The target was the C-terminal domain of a TonB-type protein from Pseudomonas, or possibly one domain of a longer chain. TonB proteins pass energy from the inner membrane to transporters in the outer membrane. The binder was a minibinder of 63 residues. Every structure and every effect on binding described here is computed, a judgment drawn from how a structure prediction model scored the interface, and nothing was measured.

Target sequence: MEGTVRLAYQVDSRDGSISQVTIKRSDHVLFSDAVKAAIAKARFVPWQVAKGEPVQTDVVQDLVFRMDEQSRSVTLDAQADLMQMQCKLFNLYLAQYRQIRSTQPLWQMDSVAVGIGMLAQTSRAAPTLVQFEQAQQALEAALPSIEQRCAGLPDMLFINAWPQPLRDRALKPL

Starting binder sequence: MVYVYNRLRPEDGEEDEGRSDPSFQILFVPPARRRARVDSRIEIRSGGIVRRYRMTMPIALPD

A model of the two together, with the target as the first chain:
Amino acid sequence: MEGTVRLAYQVDSRDGSISQVTIKRSDHVLFSDAVKAAIAKARFVPWQVAKGEPVQTDVVQDLVFRMDEQSRSVTLDAQADLMQMQCKLFNLYLAQYRQIRSTQPLWQMDSVAVGIGMLAQTSRAAPTLVQFEQAQQALEAALPSIEQRCAGLPDMLFINAWPQPLRDRALKPL
Amino acid sequence: MVYVYNRLRPEDGEEDEGRSDPSFQILFVPPARRRARVDSRIEIRSGGIVRRYRMTMPIALPD
């Protein structure tokens, strides 16, 4: 089953918030409902606009759904999934990522991206670009030691392979 | 709930290193038994300039 959704919305550059979401076209209500639910929870990383430009930015977004078995199966990037993930699964994902995405940085790997998000979030507001960059740098610096621990202890929880200061920061309640 | 950072990649192949445009979409990803990885094209209008980007994003599906 395939389909597209087109939506329009505004983004406030100061906090990345999305507003005035309108579905412009949808091939199936199943897809537009899923898109609306996802967008209701989405933000952009805040950015600085050029001098004289408006803070609100107009966006039109087209989304293409392709429902094959590979599209269905794999991206289990929710925080809860990360918290329960054993190192053996991280090791598998890392090996697959290096094989398939050998020229891409590790922070774009789903498990690492989720971890960066957990570190960057210090409140209910979306992280700033500075907060994201600091979190990315901190986790990337720790990845060699995380990899070593996970290779030696595949049954350990992935989050427990993190250096304790990072683990504590990622688990801090909001 | 966790943030997932979806990088906006310029469609034209031009590098967009400026801070005048968003670089990432942050998506809260709820627990779900099924997710689709969806290809997306984004058109952003800023200061009268239209710029086009691509990204891939996970979207939770019902049931």
């Amino acid at each position: 089953m395939e389909g597209t959704v087109r939506l329009a919305y505004q983004v406030d550059s100061r906090d990345g918030s999305i507003s005035q979401v309108t579905i412009k076209r949808s091939d199936h209500v199943l897809f537009s409902d899923a898109v609306k639910a996802a967008i209701a929870k989405a933000r952009f990383v805040p950015w600085q606009v050029a001098k004289g430009e408006p803070v609100q930015t107009d966006v039109v977004q087209d989304l293409v759904f392709r429902m094959d078995e590979q599209s269905r199966s794999v991206t289990l990037d929710a925080q809860a999934d990360l918290m329960q993930m054993q190192c053996k699964l991280f090791n598998l994902y890392l090996a697959q990522y290096r094989q398939i995405r050998s020229t891409q940085p590790l922070w774009q790997m789903d498990s690492v991206a989720v971890g960066i998000g957990m570190l960057a979030q210090t409140s209910r507001a979306a992280p700033t670009l500075v907060q994201f960059e600091q979190a990315q740098q901190a986790l990337e610096a720790a990845l060699p030691s995380i990899e070593q621990r996970c290779a030696g202890l595949p049954d350990m929880l992935f989050i427990n392979a993190w250096p304790q200061p990072l683990r504590d920061r990622a688990l801090k309640p909001l | 709930m966790v943030y997932v950072y979806n990088r906006l990649r310029p469609e034209d192949g031009e590098e967009d290193e400026g801070r005048s445009d968003p670089s990432f979409q942050i998506l809260f990803v709820p627990p779900a038994r099924r997710r689709a990885r969806v290809d997306s094209r984004i058109e952003i209008r800023s200061g009268g300039i239209v710029r086009r980007y691509r990204m891939t994003m996970p979207i939770a599906l019902p049931d």

The site on the target combined an exposed strand, Thr57 to Phe65, with the loop from Ala42 to Val49 and a greasy groove between helices. Trp107, Ala113, Val114, Gly117, Leu129 and Phe132 lined much of that groove, with Ala126 and Pro127 at one end. Asp58, Asp62 and Asp110 added negative charge. In the starting model, binder strand 3 paired with the target's exposed strand, binder strand 2 paired with the stretch from Lys41 to Val45, and binder strand 1 lay along the groove.

### Trial 1: Phe24Tyr

The substitution was Phe24Tyr, in binder strand 2. Comment attached to it: seems not to matter for predicted binding. Phe24 had paired with target Val45 through the backbone and packed against Val45 and Phe132. Tyr24 kept the pairing and the Val45 contact, but swapped Phe132 for Trp107 and Ala113. One aromatic ring probably did much the same job as the other. The working design kept Phe24.

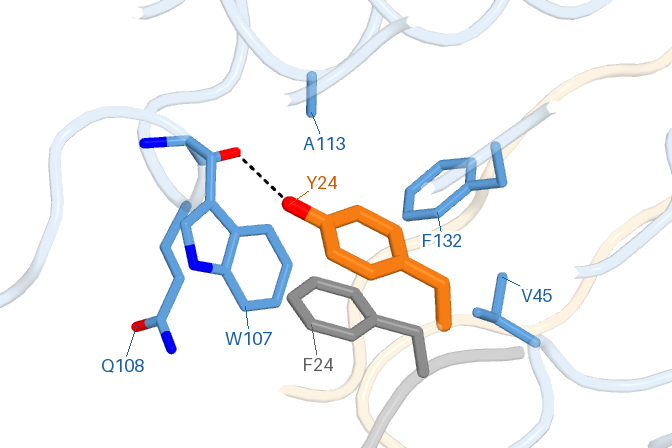
Close-up of Phe24Tyr, with the old side chain in gray, the new one in orange, and target residues Val45, Trp107, Gln108, Ala113 and Phe132 in blue. Throughout, dashed lines are the polar contacts of just the one model drawn; the description keeps to bonds found in a majority of the models.

### Trial 2: Pro22Leu and Arg34Lys

Two loop substitutions came together, Pro22Leu and Arg34Lys. The predicted grip of the double variant on the target neither tightened nor loosened. Pro22 had rested on target Phe44 and Trp47, while Arg34 had only brushed Arg72. Neither new side chain held a steady contact, so the contacts leave the level result unexplained. The pair was not carried forward.

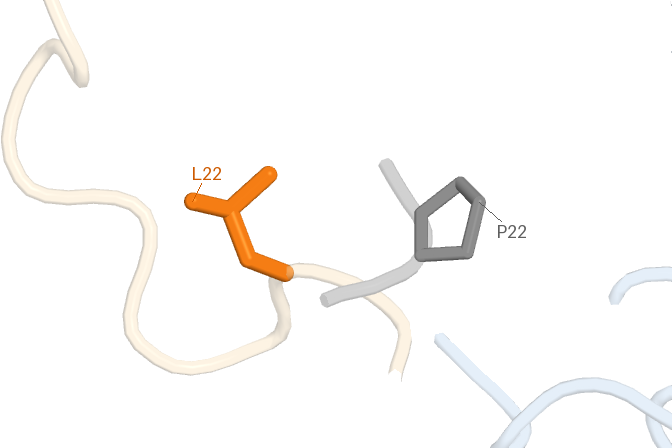
Close-up of Pro22Leu, with the old binder laid onto the new pose and no target residue close enough to be drawn.

### Trial 3: Phe28Val

Phe28Val changed the end of strand 2. My read on it: probably no real difference in affinity, as far as the model can tell. Phe28 had packed against target Lys41 and paired with its backbone. Val28 still touched Lys41, but the backbone pairing was gone. The smaller nonpolar side chain perhaps kept enough of the contact to serve. Phe28 stayed in the working design.

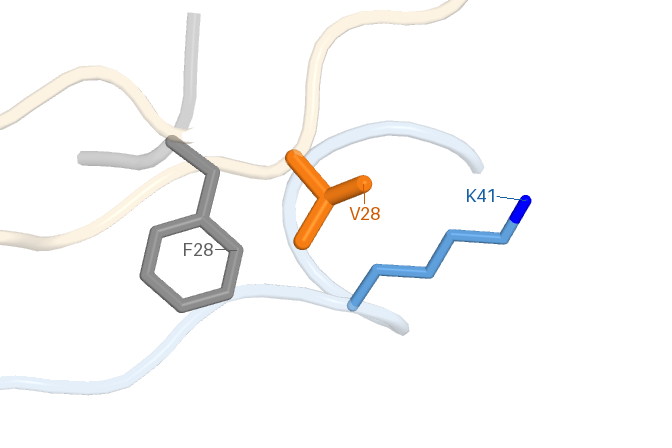
Close-up of Phe28Val beside target residue Lys41.

### Trial 4: Val38Met

Val38Met fell in the middle of strand 3. For this variant, the model expected binding to fall, and by a large margin. Val38 had packed on target Leu63, Val64 and Phe65, and Met38 kept all but Val64. That missing contact is a weak explanation, because it had also disappeared in trials 1 and 3 without a predicted cost. The longer, more flexible side chain may simply have fitted less well. Val38 was retained.

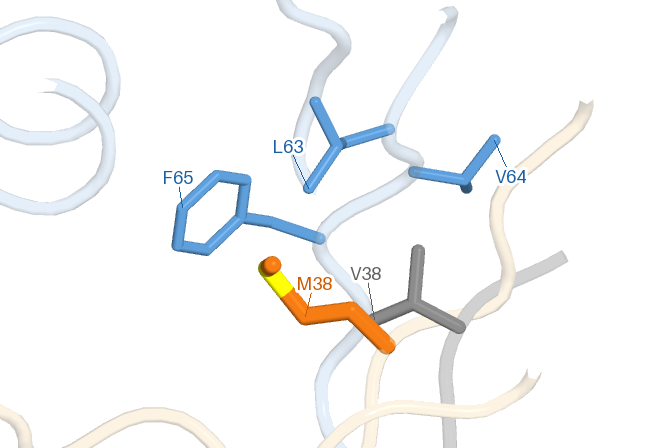
Close-up of Val38Met against target residues Leu63, Val64 and Phe65.

### Trial 5: Tyr3Glu and Ser40Met

This trial joined Tyr3Glu in strand 1 to Ser40Met in strand 3. By prediction, the pair greatly weakened binding to the target. Tyr3 had packed on target Gln121, Ala126 and Pro127, and Ser40 had hydrogen-bonded to Gln61 and to the backbone of Asp62. The model could not place the variant reliably, so its new contacts are unknown. Met cannot replace the hydrogen bonds of Ser, which may have contributed, but the two effects cannot be separated. The working design was unchanged.

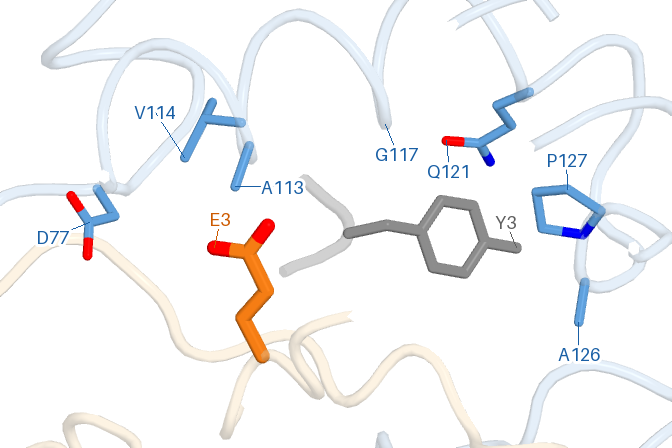
Close-up of Tyr3Glu, laid onto the earlier design's pose, with target residues Asp77, Ala113, Val114, Gly117, Gln121, Ala126 and Pro127.

### Trial 6: Tyr3Arg

Tyr3Arg tested strand 1 position 3 by itself. Scoring against the target placed it below the running best, a plain predicted loss. Arg3 still lay against target Gln121 but gave up Ala126 and Pro127, and the whole pose shifted. A charged, non-aromatic side chain was probably a poorer partner for those two nonpolar residues. Tyr3 remained.

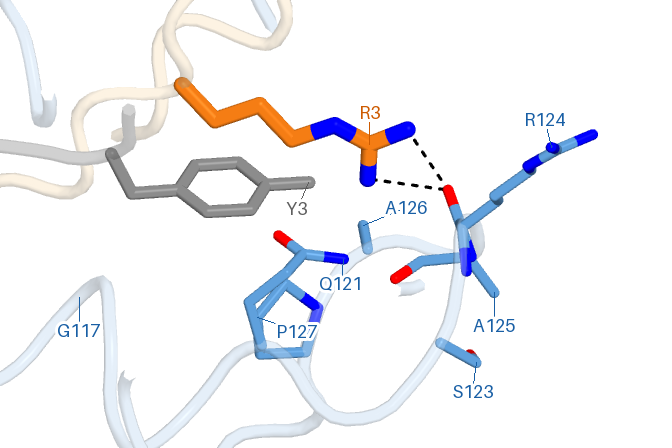
Close-up of Tyr3Arg near target residues Gly117, Gln121, Ser123, Arg124, Ala125, Ala126 and Pro127.

### Trial 7: Tyr3His and Pro22Val

Tyr3His was combined with Pro22Val, in the loop before strand 2. Comment attached to the pair: seems to hurt predicted binding badly. The old side chains had covered target Gln121, Ala126 and Pro127 at one place and Phe44 and Trp47 at the other. No trustworthy pose came back for the variant. His is smaller and more polar than Tyr, which may have mattered, though the share owed to Pro22Val is unknown. Neither substitution was kept.

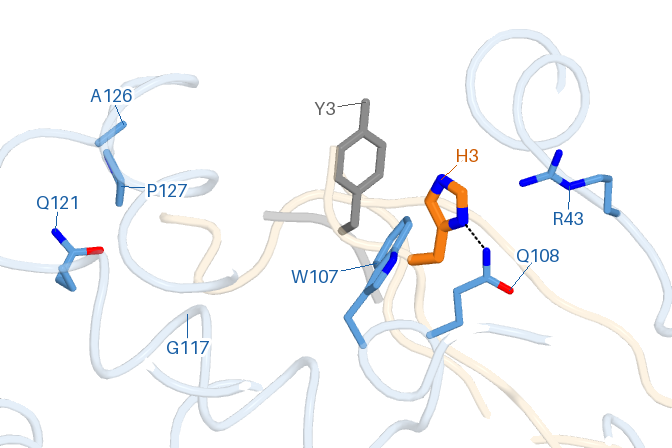
Close-up of Tyr3His with target residues Arg43, Trp107, Gln108, Gly117, Gln121, Ala126 and Pro127.

### Trial 8: Ala36Met

Ala36Met put a larger side chain near the start of strand 3. The predicted grip of the variant neither tightened nor loosened. Ala36 had made only slight contact with target Phe65, Met67 and Ser71. Met36 packed properly on Phe65, Arg66 and Met67, while Ile59 elsewhere in the binder let go of Ala38. The extra nonpolar contact may have been offset by that loss. Ala36 stayed.

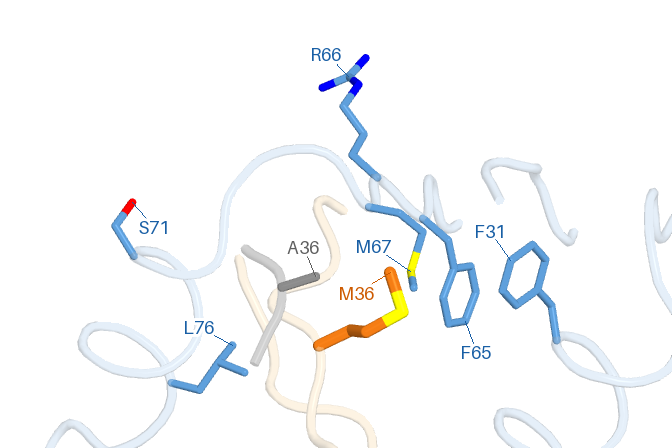
Close-up of Ala36Met with target residues Phe31, Phe65, Arg66, Met67, Ser71 and Leu76.

### Trial 9: Ile44Asp

Ile44Asp placed a negative charge in strand 3. My read on it: probably a large loss in affinity, on the model's evidence. Ile44 had touched target Thr57, Asp58 and Val59 only lightly, yet the variant had no reliable pose. A new negative charge close to the target's own Asp58 was likely unwelcome. The working design kept Ile44.

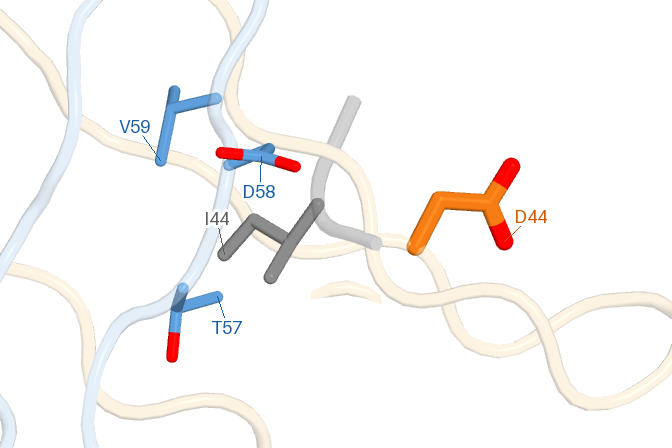
Close-up of Ile44Asp, laid onto the earlier design's pose, with target residues Thr57, Asp58 and Val59.

### Trial 10: Glu43Gln

Glu43Gln removed a charge from strand 3 with little change in size. For this variant, the model expected binding to hold. The backbone pairing between position 43 and target Val60 was the same before and after. Since that contact did not involve the side chain, a polar replacement of similar size probably changed little. Glu43 was retained.

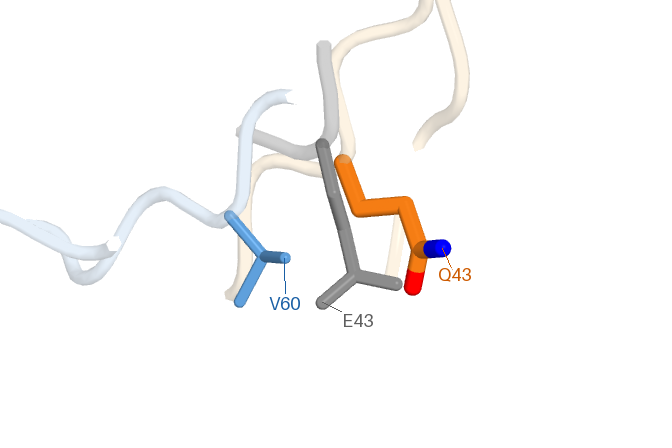
Close-up of Glu43Gln beside target residue Val60.

### Trial 11: Phe28Pro and Gly47Ser

Phe28Pro, at the end of strand 2, came with Gly47Ser, in the loop after strand 3. Together they were predicted to strengthen binding to the target. Pro28 still packed on target Lys41 but lost the backbone pairing. Gly47 had only grazed Glu53 and Pro54, whereas Ser47 hydrogen-bonded to Glu53. That new polar contact may have helped, but neither substitution was tested alone here. Tyr5 also gained a hydrogen bond to the backbone of Pro127. Both substitutions entered the working design.

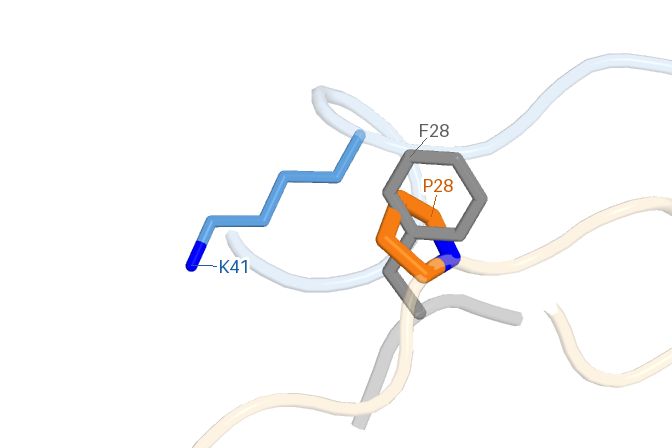
Close-up of Phe28Pro beside target residue Lys41.

### Trial 12: Glu43Phe

Glu43Phe returned to strand 3, now with a bulky aromatic. Scoring against the target placed it far below the running best, again by prediction. Glu43 had paired with Val60 through the backbone, and the variant could not be placed with confidence. Gln had been tolerated here, so the trouble was probably the large nonpolar ring rather than the missing charge. Glu43 stayed.

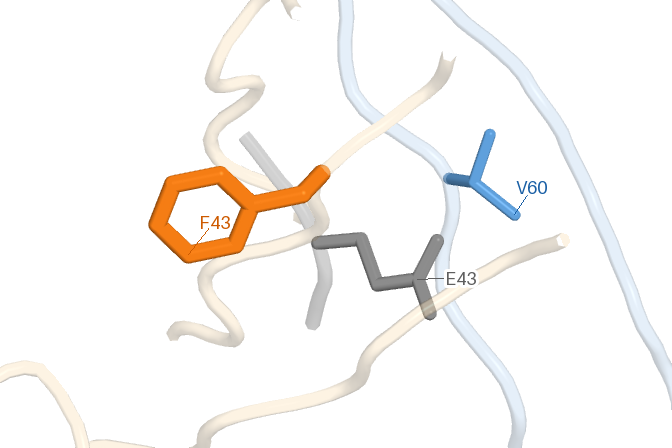
Close-up of Glu43Phe, laid onto the earlier design's pose, beside target residue Val60.

### Trial 13: Tyr5Asp

Tyr5Asp changed the center of strand 1. Comment attached to it: seems to hurt predicted binding severely. Tyr5 had packed on target Val45, Pro127 and Phe132 and hydrogen-bonded to the backbone of Pro127. Asp5 held no steady contact, and Leu8 also came away from Phe44. A small charged side chain was probably a poor substitute for an aromatic one in this greasy groove. Tyr5 remained.

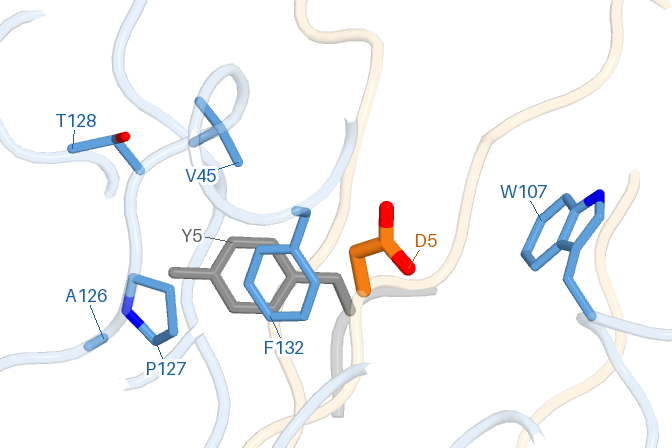
Close-up of Tyr5Asp with target residues Val45, Trp107, Ala126, Pro127, Thr128 and Phe132.

### Trial 14: Arg7Met and Pro22Met

Arg7Met in strand 1 was paired with Pro22Met in the nearby loop. The predicted grip of the double variant on the target loosened plainly. Arg7 had packed on target Trp107; Met7 moved to Gln108, Met109, Asp110 and Ala113. Met22 kept Phe44 and Trp47 and added Val11 and Thr57. Even so, the pose shifted, and Tyr5 lost its hydrogen bond to Pro127. More local contact did not bring a better prediction, and neither substitution can be blamed alone. Both were dropped.

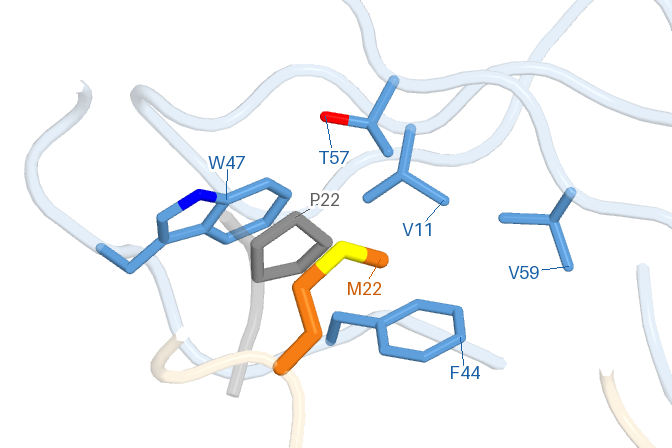
Close-up of Pro22Met with target residues Val11, Phe44, Trp47, Thr57 and Val59.

### Trial 15: Ile42Phe and Thr56Glu

Ile42Phe in strand 3 was joined by Thr56Glu in strand 4. My read on the pair: probably a large loss in affinity, if the model is right. Ile42 had packed on target Gln61, and Thr56 had lightly touched Arg101, Gln104 and Gln108. No dependable pose emerged, so the contacts cannot say which change did the harm. The working design kept Ile42 and Thr56.

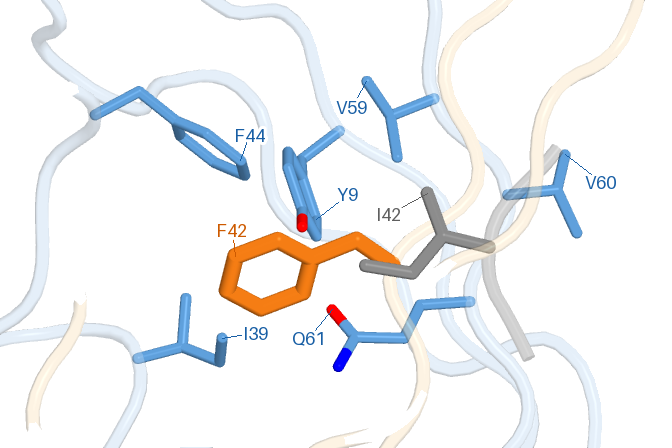
Close-up of Ile42Phe, laid onto the earlier design's pose, with target residues Tyr9, Ile39, Phe44, Val59, Val60 and Gln61.

### Trial 16: Arg7Thr and Asp39Glu

Arg7Thr in strand 1 came with Asp39Glu in strand 3. For the pair, the model expected binding to fall a long way. Thr7 scarcely reached target Trp107, which Arg7 had covered. Glu39 kept the backbone pairing with Val64 but lost the salt bridge to Arg101. Losing that charge pairing may have contributed, though the trial does not separate the two. Arg7 and Asp39 were retained.

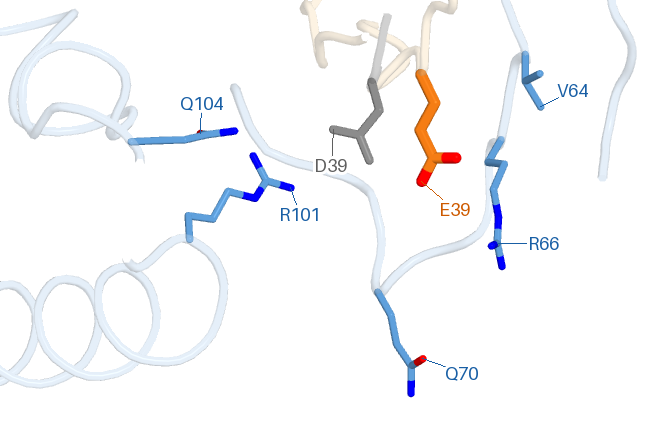
Close-up of Asp39Glu with target residues Val64, Arg66, Gln70, Arg101 and Gln104.

### Trial 17: Ala60His

Ala60His was a single substitution in strand 4. It was predicted to strengthen binding to the target. Yet His60, like Ala60, made only marginal contact with target Ala34. Elsewhere, Ser40 packed on Gln61 but lost its hydrogen bond to the backbone of Asp62, and Arg37 lost its salt bridge with Asp110. These contacts do not explain the gain. His60 joined the working design.

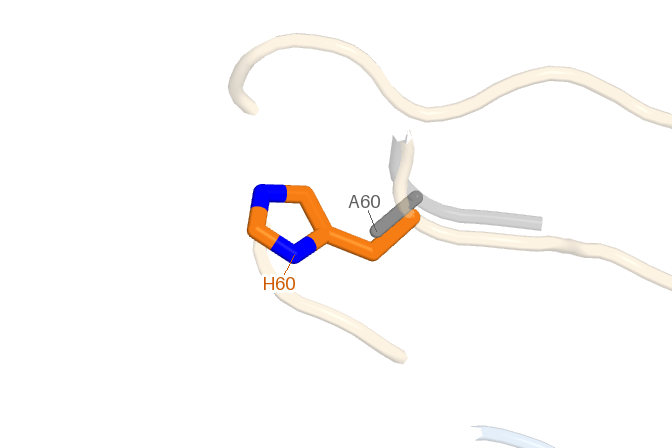
Close-up of Ala60His, with no target residue close enough to be drawn.

### Trial 18: Phe24Tyr and Gln25Leu

Phe24Tyr returned, this time beside Gln25Leu in strand 2. Scoring against the target placed the pair above the running best, a plain predicted gain. Tyr24 kept its pairing with Val45 and its contacts with Val45 and Leu129, but lost Phe132. Leu25 held target Ala42 and Phe44 and added Arg43. A nonpolar side chain probably suited Ala42 and Phe44 better than Gln did. Phe24Tyr had made no difference alone, but in an earlier background, so the credit remains shared. Both were carried forward.

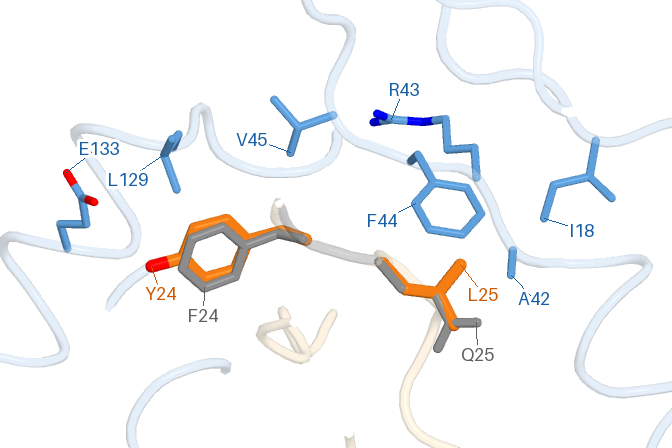
Close-up of Phe24Tyr and Gln25Leu with target residues Ile18, Ala42, Arg43, Phe44, Val45, Leu129 and Glu133.

### The final design

The best design overall carried Phe24Tyr, Gln25Leu, Phe28Pro, Gly47Ser and Ala60His. Its predicted binding was far better than that of the start, with a confidently modelled interface.

Final binder sequence: MVYVYNRLRPEDGEEDEGRSDPSYLILPVPPARRRARVDSRIEIRSSGIVRRYRMTMPIHLPD

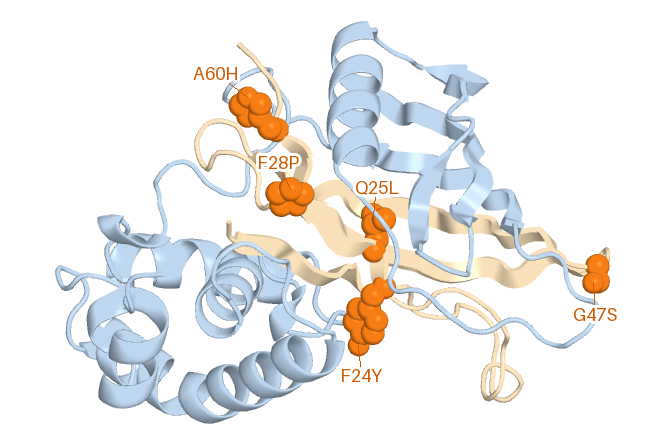
The whole final complex, with the target in pale blue, the binder in pale orange, and the side chains that differ from the start as orange spheres.

### What this target wants from a binder

The predictions favor a binder whose strand 3 pairs with the target's exposed strand through Asp39, Arg41, Glu43 and Arg45, while strand 2 pairs with Arg43 and Val45. Within strand 3, they favor a compact nonpolar Val at position 38 and a nonpolar residue at 44, where Asp was costly. Position 43 accepted Glu or Gln but not Phe.

In strand 1, Tyr5 is best kept as an aromatic in the groove, and Asp should be avoided there. Tyr3 also looks worth keeping: Arg was worse by itself, and Glu and His fared badly in company. Arg7 and Asp39 are safer left alone, though their losses came only in combinations.

Strand 2 offers more room. Position 24 took either Phe or Tyr, and a nonpolar Leu at 25 is promising beside Tyr24. Position 28 tolerated Val, and Pro did well there alongside Ser47, whose hydrogen bond to Glu53 is a plausible aid. His60 is favored for reasons the contacts do not show.

Above all, the predictions caution against putting charge into the greasy groove or bulk into the paired strand, and against assuming that added contact means stronger binding.